# Substitutions in a nanobody against an HTH luxR-type protein

The target was an HTH luxR-type domain-containing protein from Gammaproteobacteria.

Target sequence: MNVFGKDSFYICGVKAILQEIAKQRRSHSPPLDRCIYVTTGMDLAEMFSCMTQHPPHNYAIFISPERYFYILKRLYPDLTILCLPEQLTVSELRQALTVMETLQVQNAAVNNAQNLFKFTQAEQQIMRLTLRGYSIDEIASIRSVSPSTVSVQRSGLMKRTGTKSIQELCVLYSSGALNMAT

Starting nanobody, numbered sequentially along the chain: AVQLQASGGGFVQPGGSLRLSCAASGFTSSLLQMGWFRQAPGKEREFVSAIILGVGPTYYADSVKGRFTISRDNSKNTVYLQMNSLRAEDTATYYCAALDFLVLKSRAPYQYWGQGTQVTVSS

Backbone model:
Amino acid sequence: MNVFGKDSFYICGVKAILQEIAKQRRSHSPPLDRCIYVTTGMDLAEMFSCMTQHPPHNYAIFISPERYFYILKRLYPDLTILCLPEQLTVSELRQALTVMETLQVQNAAVNNAQNLFKFTQAEQQIMRLTLRGYSIDEIASIRSVSPSTVSVQRSGLMKRTGTKSIQELCVLYSSGALNMAT
Amino acid sequence: AVQLQASGGGFVQPGGSLRLSCAASGFTSSLLQMGWFRQAPGKEREFVSAIILGVGPTYYADSVKGRFTISRDNSKNTVYLQMNSLRAEDTATYYCAALDFLVLKSRAPYQYWGQGTQVTVSS
Repeated sequence: MNVFGKDSFYICGVKAILQEIAKQRRSHSPPLDRCIYVTTGMDLAEMFSCMTQHPPHNYAIFISPERYFYILKRLYPDLTILCLPEQLTVSELRQALTVMETLQVQNAAVNNAQNLFKFTQAEQQIMRLTLRGYSIDEIASIRSVSPSTVSVQRSGLMKRTGTKSIQELCVLYSSGALNMAT
Repeated sequence: AVQLQASGGGFVQPGGSLRLSCAASGFTSSLLQMGWFRQAPGKEREFVSAIILGVGPTYYADSVKGRFTISRDNSKNTVYLQMNSLRAEDTATYYCAALDFLVLKSRAPYQYWGQGTQVTVSS
């Protein structure tokens, strides 16, 4: 658990609460990507600098004045943010950690299910060309790979998506039901 | 822009029940918290209930605990307020509200608001 901020006294207090909470936990859960930002005494430039130096991955807890809550979401629209007021209790911090942990576990389970449908860039190109009516040989030529490579990749996509034909796979891909890999 | 459409209000006798619903649309990010507020004529808007979408913790004003239940469907875009054992003092316009971030308490300033639905409890 990483705690960042300007007010070292406040940070020390937050860390002490986190240590007390950790003594009571007996979870074998995976490590959680949790950063706590204490914005007490900071302006917007300082908050941005702090997060640039200590970037969160997907989740952040902010201990902030309420006037900053909307600004934080606007600045970091892709983060899942939980905001706490500066006057918080041990119980409130414990509840915040539980909520974020539950969301992170739920999103990992959803992401694992969706990984069966994530396509690599190569697979995406194969599907885009398939939708445009190109044959396996034509796709292989465009991609500078063997026809058997293309055939195996399409068969693998059908197995992963549970489709029984290339037509079903094309319908599923065209519907936007599949996430693309980056 | 986010739009919240509250519905399900109406007239009911004391002791009766109503179910309000609030559907959210037009958002570019996931809504993470939704709540219900009410305002009787001549009074300030007051908190009724809130839910954290996904994980499900719920919060209630003391005046409605045990009588009202907030819930959501699995789509995460619609919340409900089941109102049981209604009393005359529950008569108000009920508003739903939403946030695209989390705050565990009812004191958060909600950003998105619906137009409201009227609930009237009278014999």

Every structure and every effect on binding described here was computed rather than measured.

Mutant 1 combined the binder substitutions F101L and R107Q, both in CDR3. F101 had rested against target F69, Y70, K73, I81 and C83, while R107 had no steady partner. If the binder took on both, its engagement was predicted to be impaired, so the starting design remained the reference. No reliable pose emerged to show why.

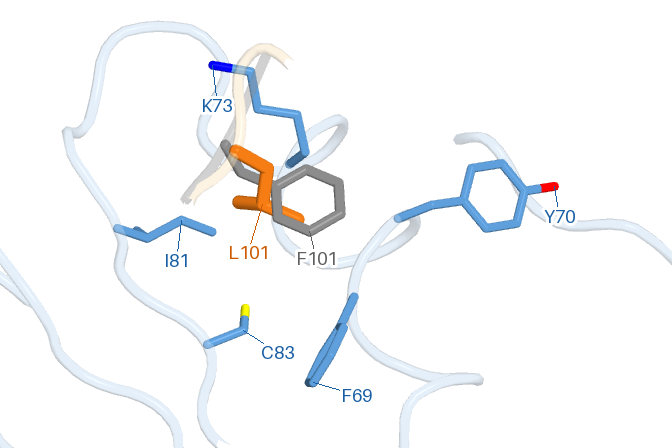
F101L is shown with target F69, Y70, K73, I81 and C83, with the old side chain gray, the new one orange and target residues blue. The close-ups each come from a single predicted structure, whose polar contacts are dashed; the text follows the consensus of the predictions, so the two can differ.

Mutant 2 paired L104F with Y110S in CDR3. L104 had touched target L82, Q95 and A96, and the backbone of Y110 had hydrogen-bonded to target Y70. In their presence, modelled binding appeared greatly diminished, and both were discarded. The binder's placement was uncertain. A phenyl ring may have been too bulky at 104, but neither substitution was tested alone.

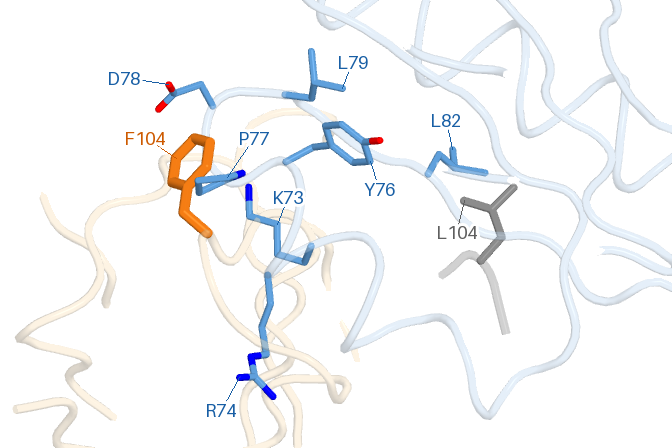
L104F is overlaid on the reference pose, with target residues including K73, R74, Y76 and L82.

Mutant 3 carried F101L alone, replacing the ring that lay against target F69, Y70, K73, I81 and C83. With it, the binder was expected to attach more firmly, and this became the reference. L101 kept the first three contacts as the pose shifted. Binder L104 gained a backbone hydrogen bond with target C83 and contact with L84, and binder P57 reached target V99, while binder V55, Y59 and D100 each lost an interaction. The smaller leucine probably let CDR3 settle along the target strand. By comparison, R107Q appeared to have been the liability in mutant 1.

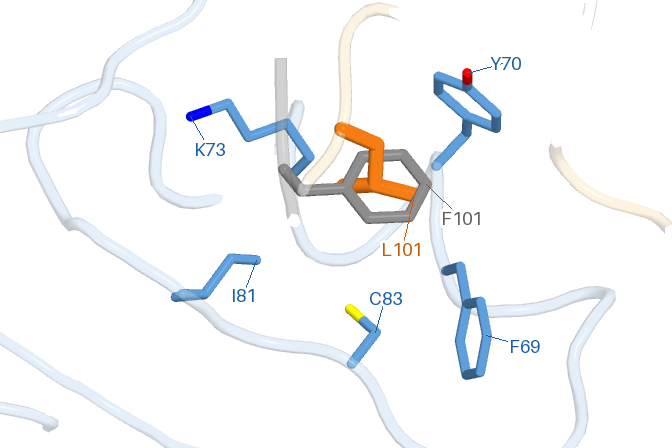
F101L is shown among target F69, Y70, K73, I81 and C83.

Mutant 4 introduced L102V and V103L in CDR3. L102 had touched target L82 and V110 and bonded backbone to backbone with C83, while V103 had leaned on target F69. Predicted binding moved sharply downward, and the reference stood. No dependable pose was found. Both residues remained hydrophobic, which suggested that shape mattered at one or both sites.

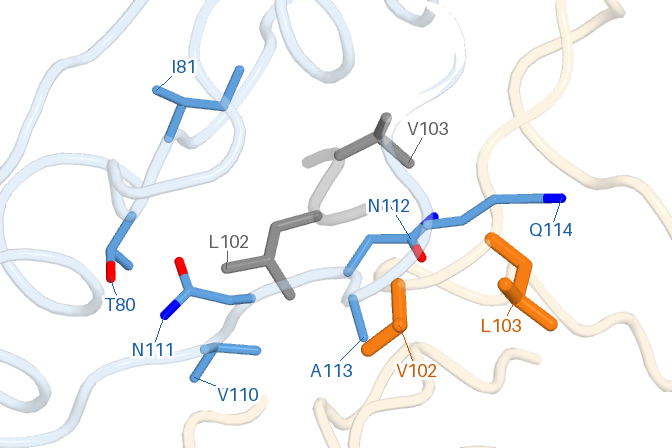
L102V and V103L are overlaid on the reference pose, with target residues including T80, I81 and V110.

Mutant 5 made Y59F in CDR2, where the tyrosine had lain against Q95 and V99 on a target helix. If the binder lost this hydroxyl, its engagement was predicted to be severely impaired, so tyrosine stayed. The complex could not be modelled with confidence, and the earlier contacts did not explain so large a loss.

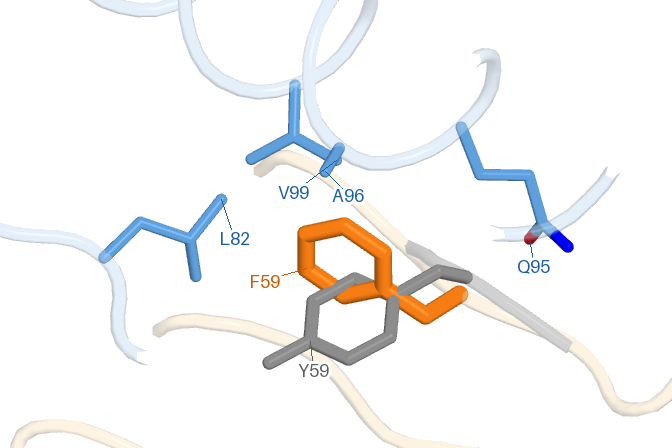
Y59F is overlaid on the reference pose, with target L82, Q95, A96 and V99.

Mutant 6 reversed a CDR3 charge with K105E. The lysine had formed a salt bridge with target E92, touched P85 and hydrogen-bonded to the backbone of Q87. With glutamate present, computed binding appeared much diminished, and the substitution was dropped. No clear pose remained, plausibly because the new carboxylate repelled target E92.

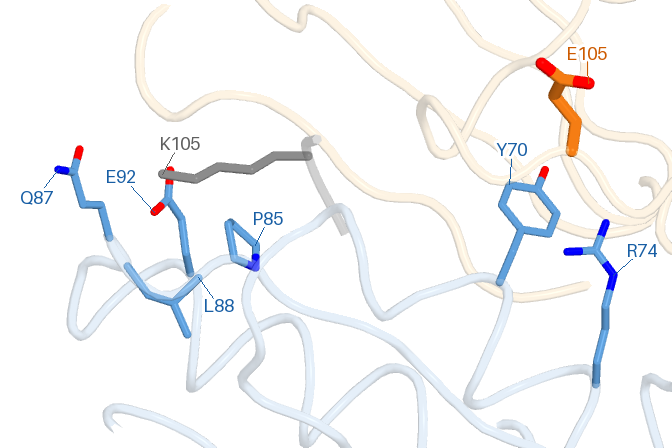
K105E is overlaid on the reference pose, with target residues including P85, Q87 and E92.

Mutant 7 joined L102M with P109A in CDR3. L102 had contacted target L82, C83 and V110, while P109 had touched target F69 and hydrogen-bonded to Y70 through its backbone. Carrying both, the binder was expected to hold more firmly, and it became the reference. Both backbone bonds survived. M102 kept target L82 and traded V110 for L103, which binder V55 also regained, while A109 lost target F69. Flexible methionine may have suited this hydrophobic patch, or removing proline may have eased the loop; the two effects were not separated.

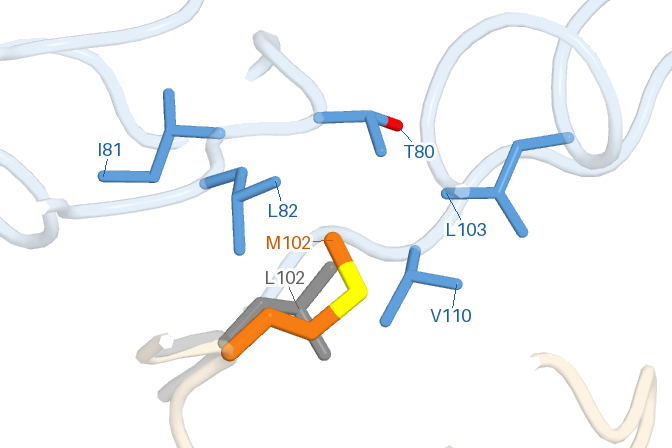
L102M is shown with target T80, I81, L82, L103 and V110.

Mutant 8 combined L104V and A108G in CDR3. L104 had touched target L84 and E92 beside its backbone bond to C83, whereas A108 had only grazed target E66. The predicted direction for binding was steeply downward, and neither was kept. Without a trustworthy pose, lost packing and a looser loop were both possible causes.

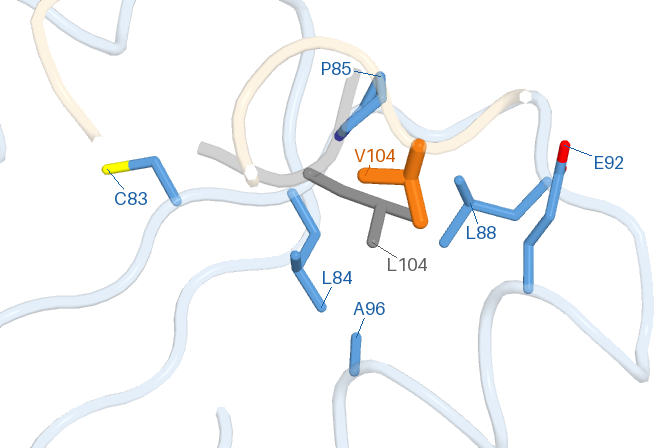
L104V is shown with target C83, L84, P85, L88, E92 and A96.

Mutant 9 isolated A108G, at the residue that had just brushed target E66. If the binder took on this glycine, its engagement was predicted to suffer badly, so alanine stayed. No convincing pose resulted. So slight a contact hardly explained the loss, and added backbone flexibility seemed a likelier cause.

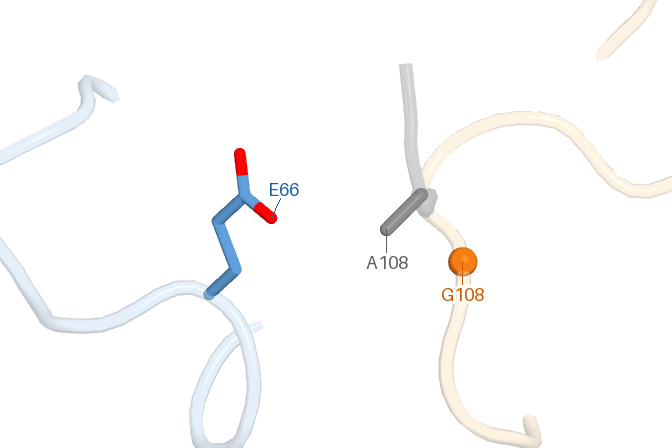
A108G is overlaid on the reference pose, with target E66.

Mutant 10 paired V55T in CDR2 with the reversion M102L. Both old residues had touched target L103, and M102 had also contacted L82 and C83. In the presence of the pair, modelled binding appeared diminished, and the reference was retained. T55 still met target L103, L102 exchanged it for V110, and binder Y59 gained target Q95. A polar hydroxyl beside a hydrophobic surface, or leucine's shorter reach, could have been responsible.

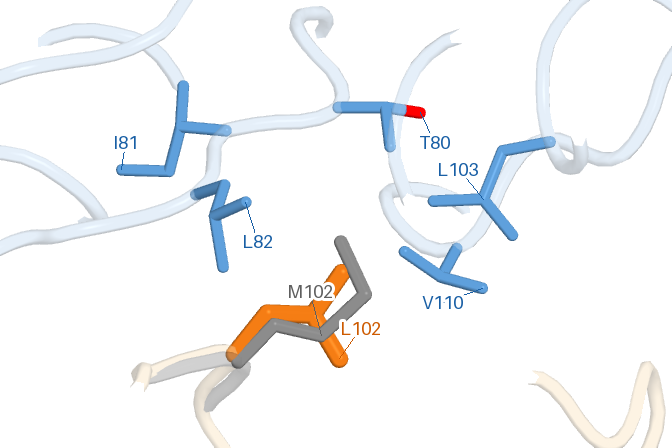
M102L is shown with target T80, I81, L82, L103 and V110.

Mutant 11 brought together L104V and K105G. L104 had contacted target C83, L84 and E92, while K105 had touched target P85 and formed the salt bridge with E92. Carrying both, the binder was expected to attach far less firmly, and they were set aside. The pose was unresolved. Shortening two neighbors may have removed too much support around target E92.

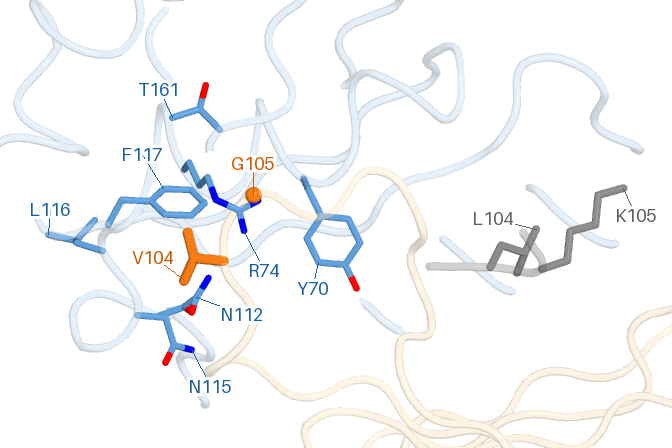
L104V and K105G are overlaid on the reference pose, with target residues including Y70, R74, N112 and N115.

Mutant 12 tested L104V alone, at the leucine beside target C83, L84 and E92. Computed binding went far downward, leaving the reference in place. Although no reliable pose emerged, this substitution was evidently enough to cause a large loss. Valine is shorter and branches nearer the backbone, so it probably could not reproduce leucine's fit.

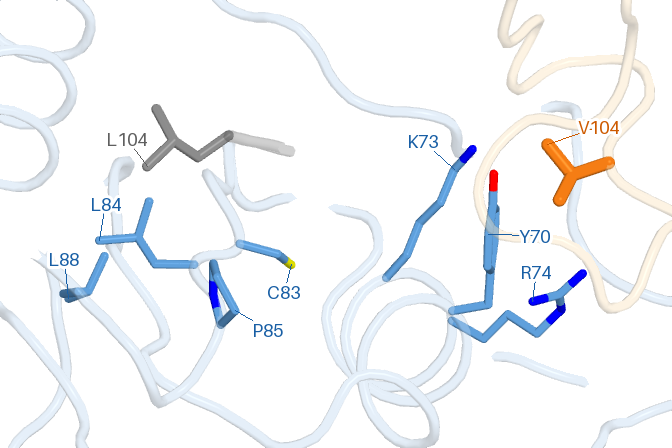
L104V is overlaid on the reference pose, with target residues including C83, L84, P85 and L88.

Mutant 13 combined Y59F with L104V. Y59 had rested on target V99, and L104 had met target C83, L84 and E92. If the binder adopted both, its engagement was predicted to be greatly impaired, and neither was carried forward. Its placement was again uncertain, and L104V alone could have accounted for the result.

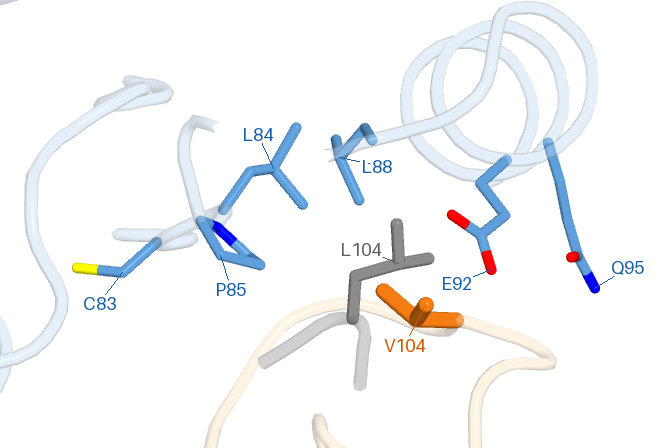
L104V is shown with target C83, L84, P85, L88, E92 and Q95.

Mutant 14 made L101T and S106F in CDR3. L101 had nestled among target F69, Y70, K73, I81 and C83, while S106 had hydrogen-bonded to target E66 and touched F69. With these present, predicted binding appeared greatly diminished, and both were rejected. No firm pose was obtained. Threonine brought polarity to a largely hydrophobic site and phenylalanine lacked serine's hydroxyl, so either might have been costly.

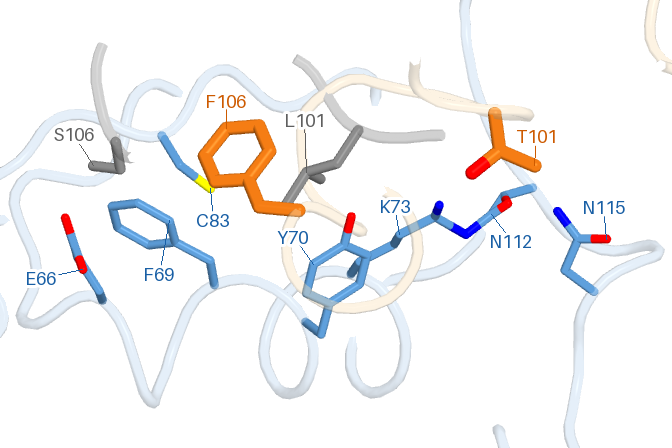
S106F and L101T are overlaid on the reference pose, with target residues including E66, F69, Y70 and K73.

Mutant 15 paired Y59F with R107Q. Y59 had touched target V99, and R107 had made no lasting contact. Carrying the pair, the binder was expected to attach more firmly, and it became the reference. F59 lay against target L82, Q95 and V99, while Q107 still had no steady partner. Broader hydrophobic packing may have helped, but each substitution had been unfavorable earlier. Their effects apparently depended on each other or on the intervening L102M and P109A.

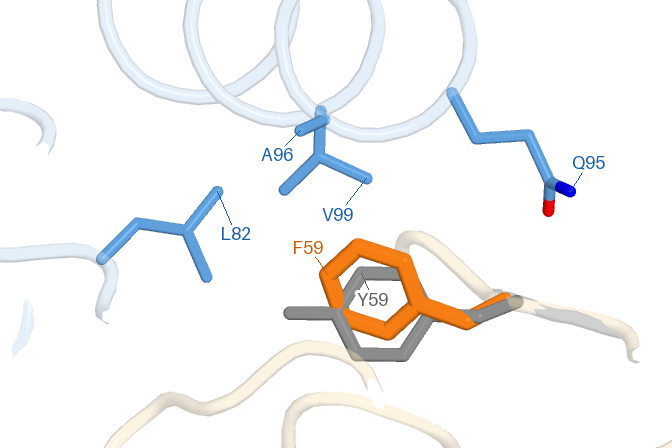
Y59F is shown with target L82, Q95, A96 and V99.

Mutant 16 combined M102I and K105G. M102 had contacted target L82, C83, L103 and V110, while K105 had engaged target P85, Q87 and E92. The predicted direction for binding was upward, and both were kept. I102 retained all but target L103, and G105 only skimmed target P85 and E92. Binder V55 gained target V110, and binder L104 gained target Q95. Isoleucine's preference for extended backbones, or glycine's freedom to turn, may have improved the fit. The salt bridge was dispensable here, consistent with repulsion in mutant 6.

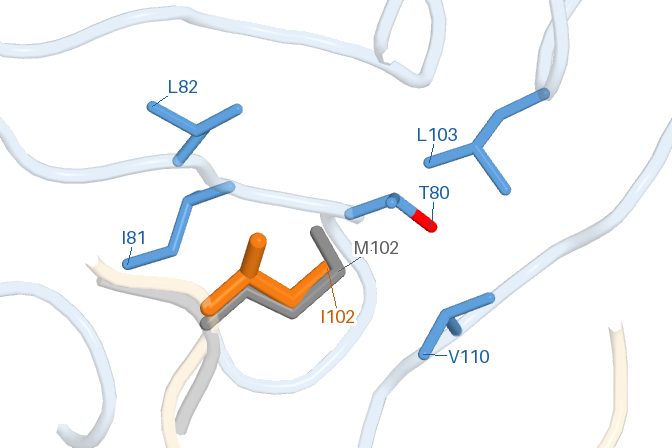
M102I is shown with target T80, I81, L82, L103 and V110.

Mutant 16 was the best design overall, with a confidently modelled interface and predicted binding far better than at the start. It differed from the starting nanobody by Y59F, F101L, L102I, K105G, R107Q and P109A.

Final sequence: AVQLQASGGGFVQPGGSLRLSCAASGFTSSLLQMGWFRQAPGKEREFVSAIILGVGPTFYADSVKGRFTISRDNSKNTVYLQMNSLRAEDTATYYCAALDLIVLGSQAAYQYWGQGTQVTVSS

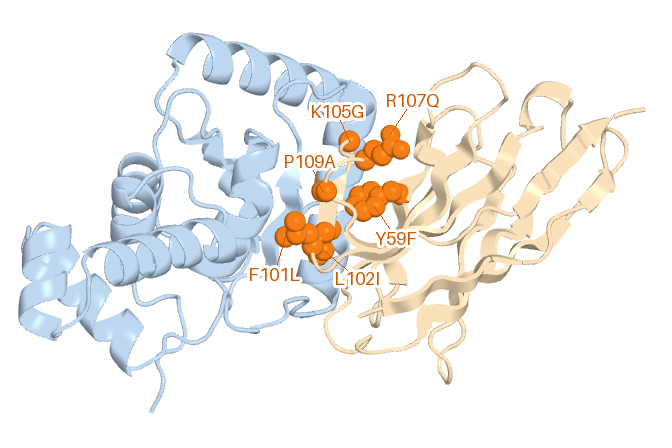
The final complex is shown with the target pale blue, the binder pale orange and the side chains that differ from the start as orange spheres.

The predictions favored a hydrophobic CDR3 stretch lying along the target strand, with binder positions 102 and 104 bonded backbone to backbone with target C83. They favored leucine at 101 against target F69, Y70 and K73, and isoleucine or methionine at 102 against target L82, though neither was tested alone. Valine stayed at 103, and leucine was strongly preferred to valine at 104. Around this core, binder S106 offered a hydroxyl to target E66, and the backbone at 109 bonded to target Y70. In CDR2, nonpolar V55 and P57 and an aromatic ring at 59 covered the target helix bearing Q95, V99 and L103.

The predictions disfavored valine at 104, glutamate at 105 and glycine at 108. The evidence against threonine at 55 or 101, phenylalanine at 104 or 106, serine at 110, and L102V with V103L came only from pairs. Y59F and R107Q were favored only together in a later background, so neither could be assumed to help on its own.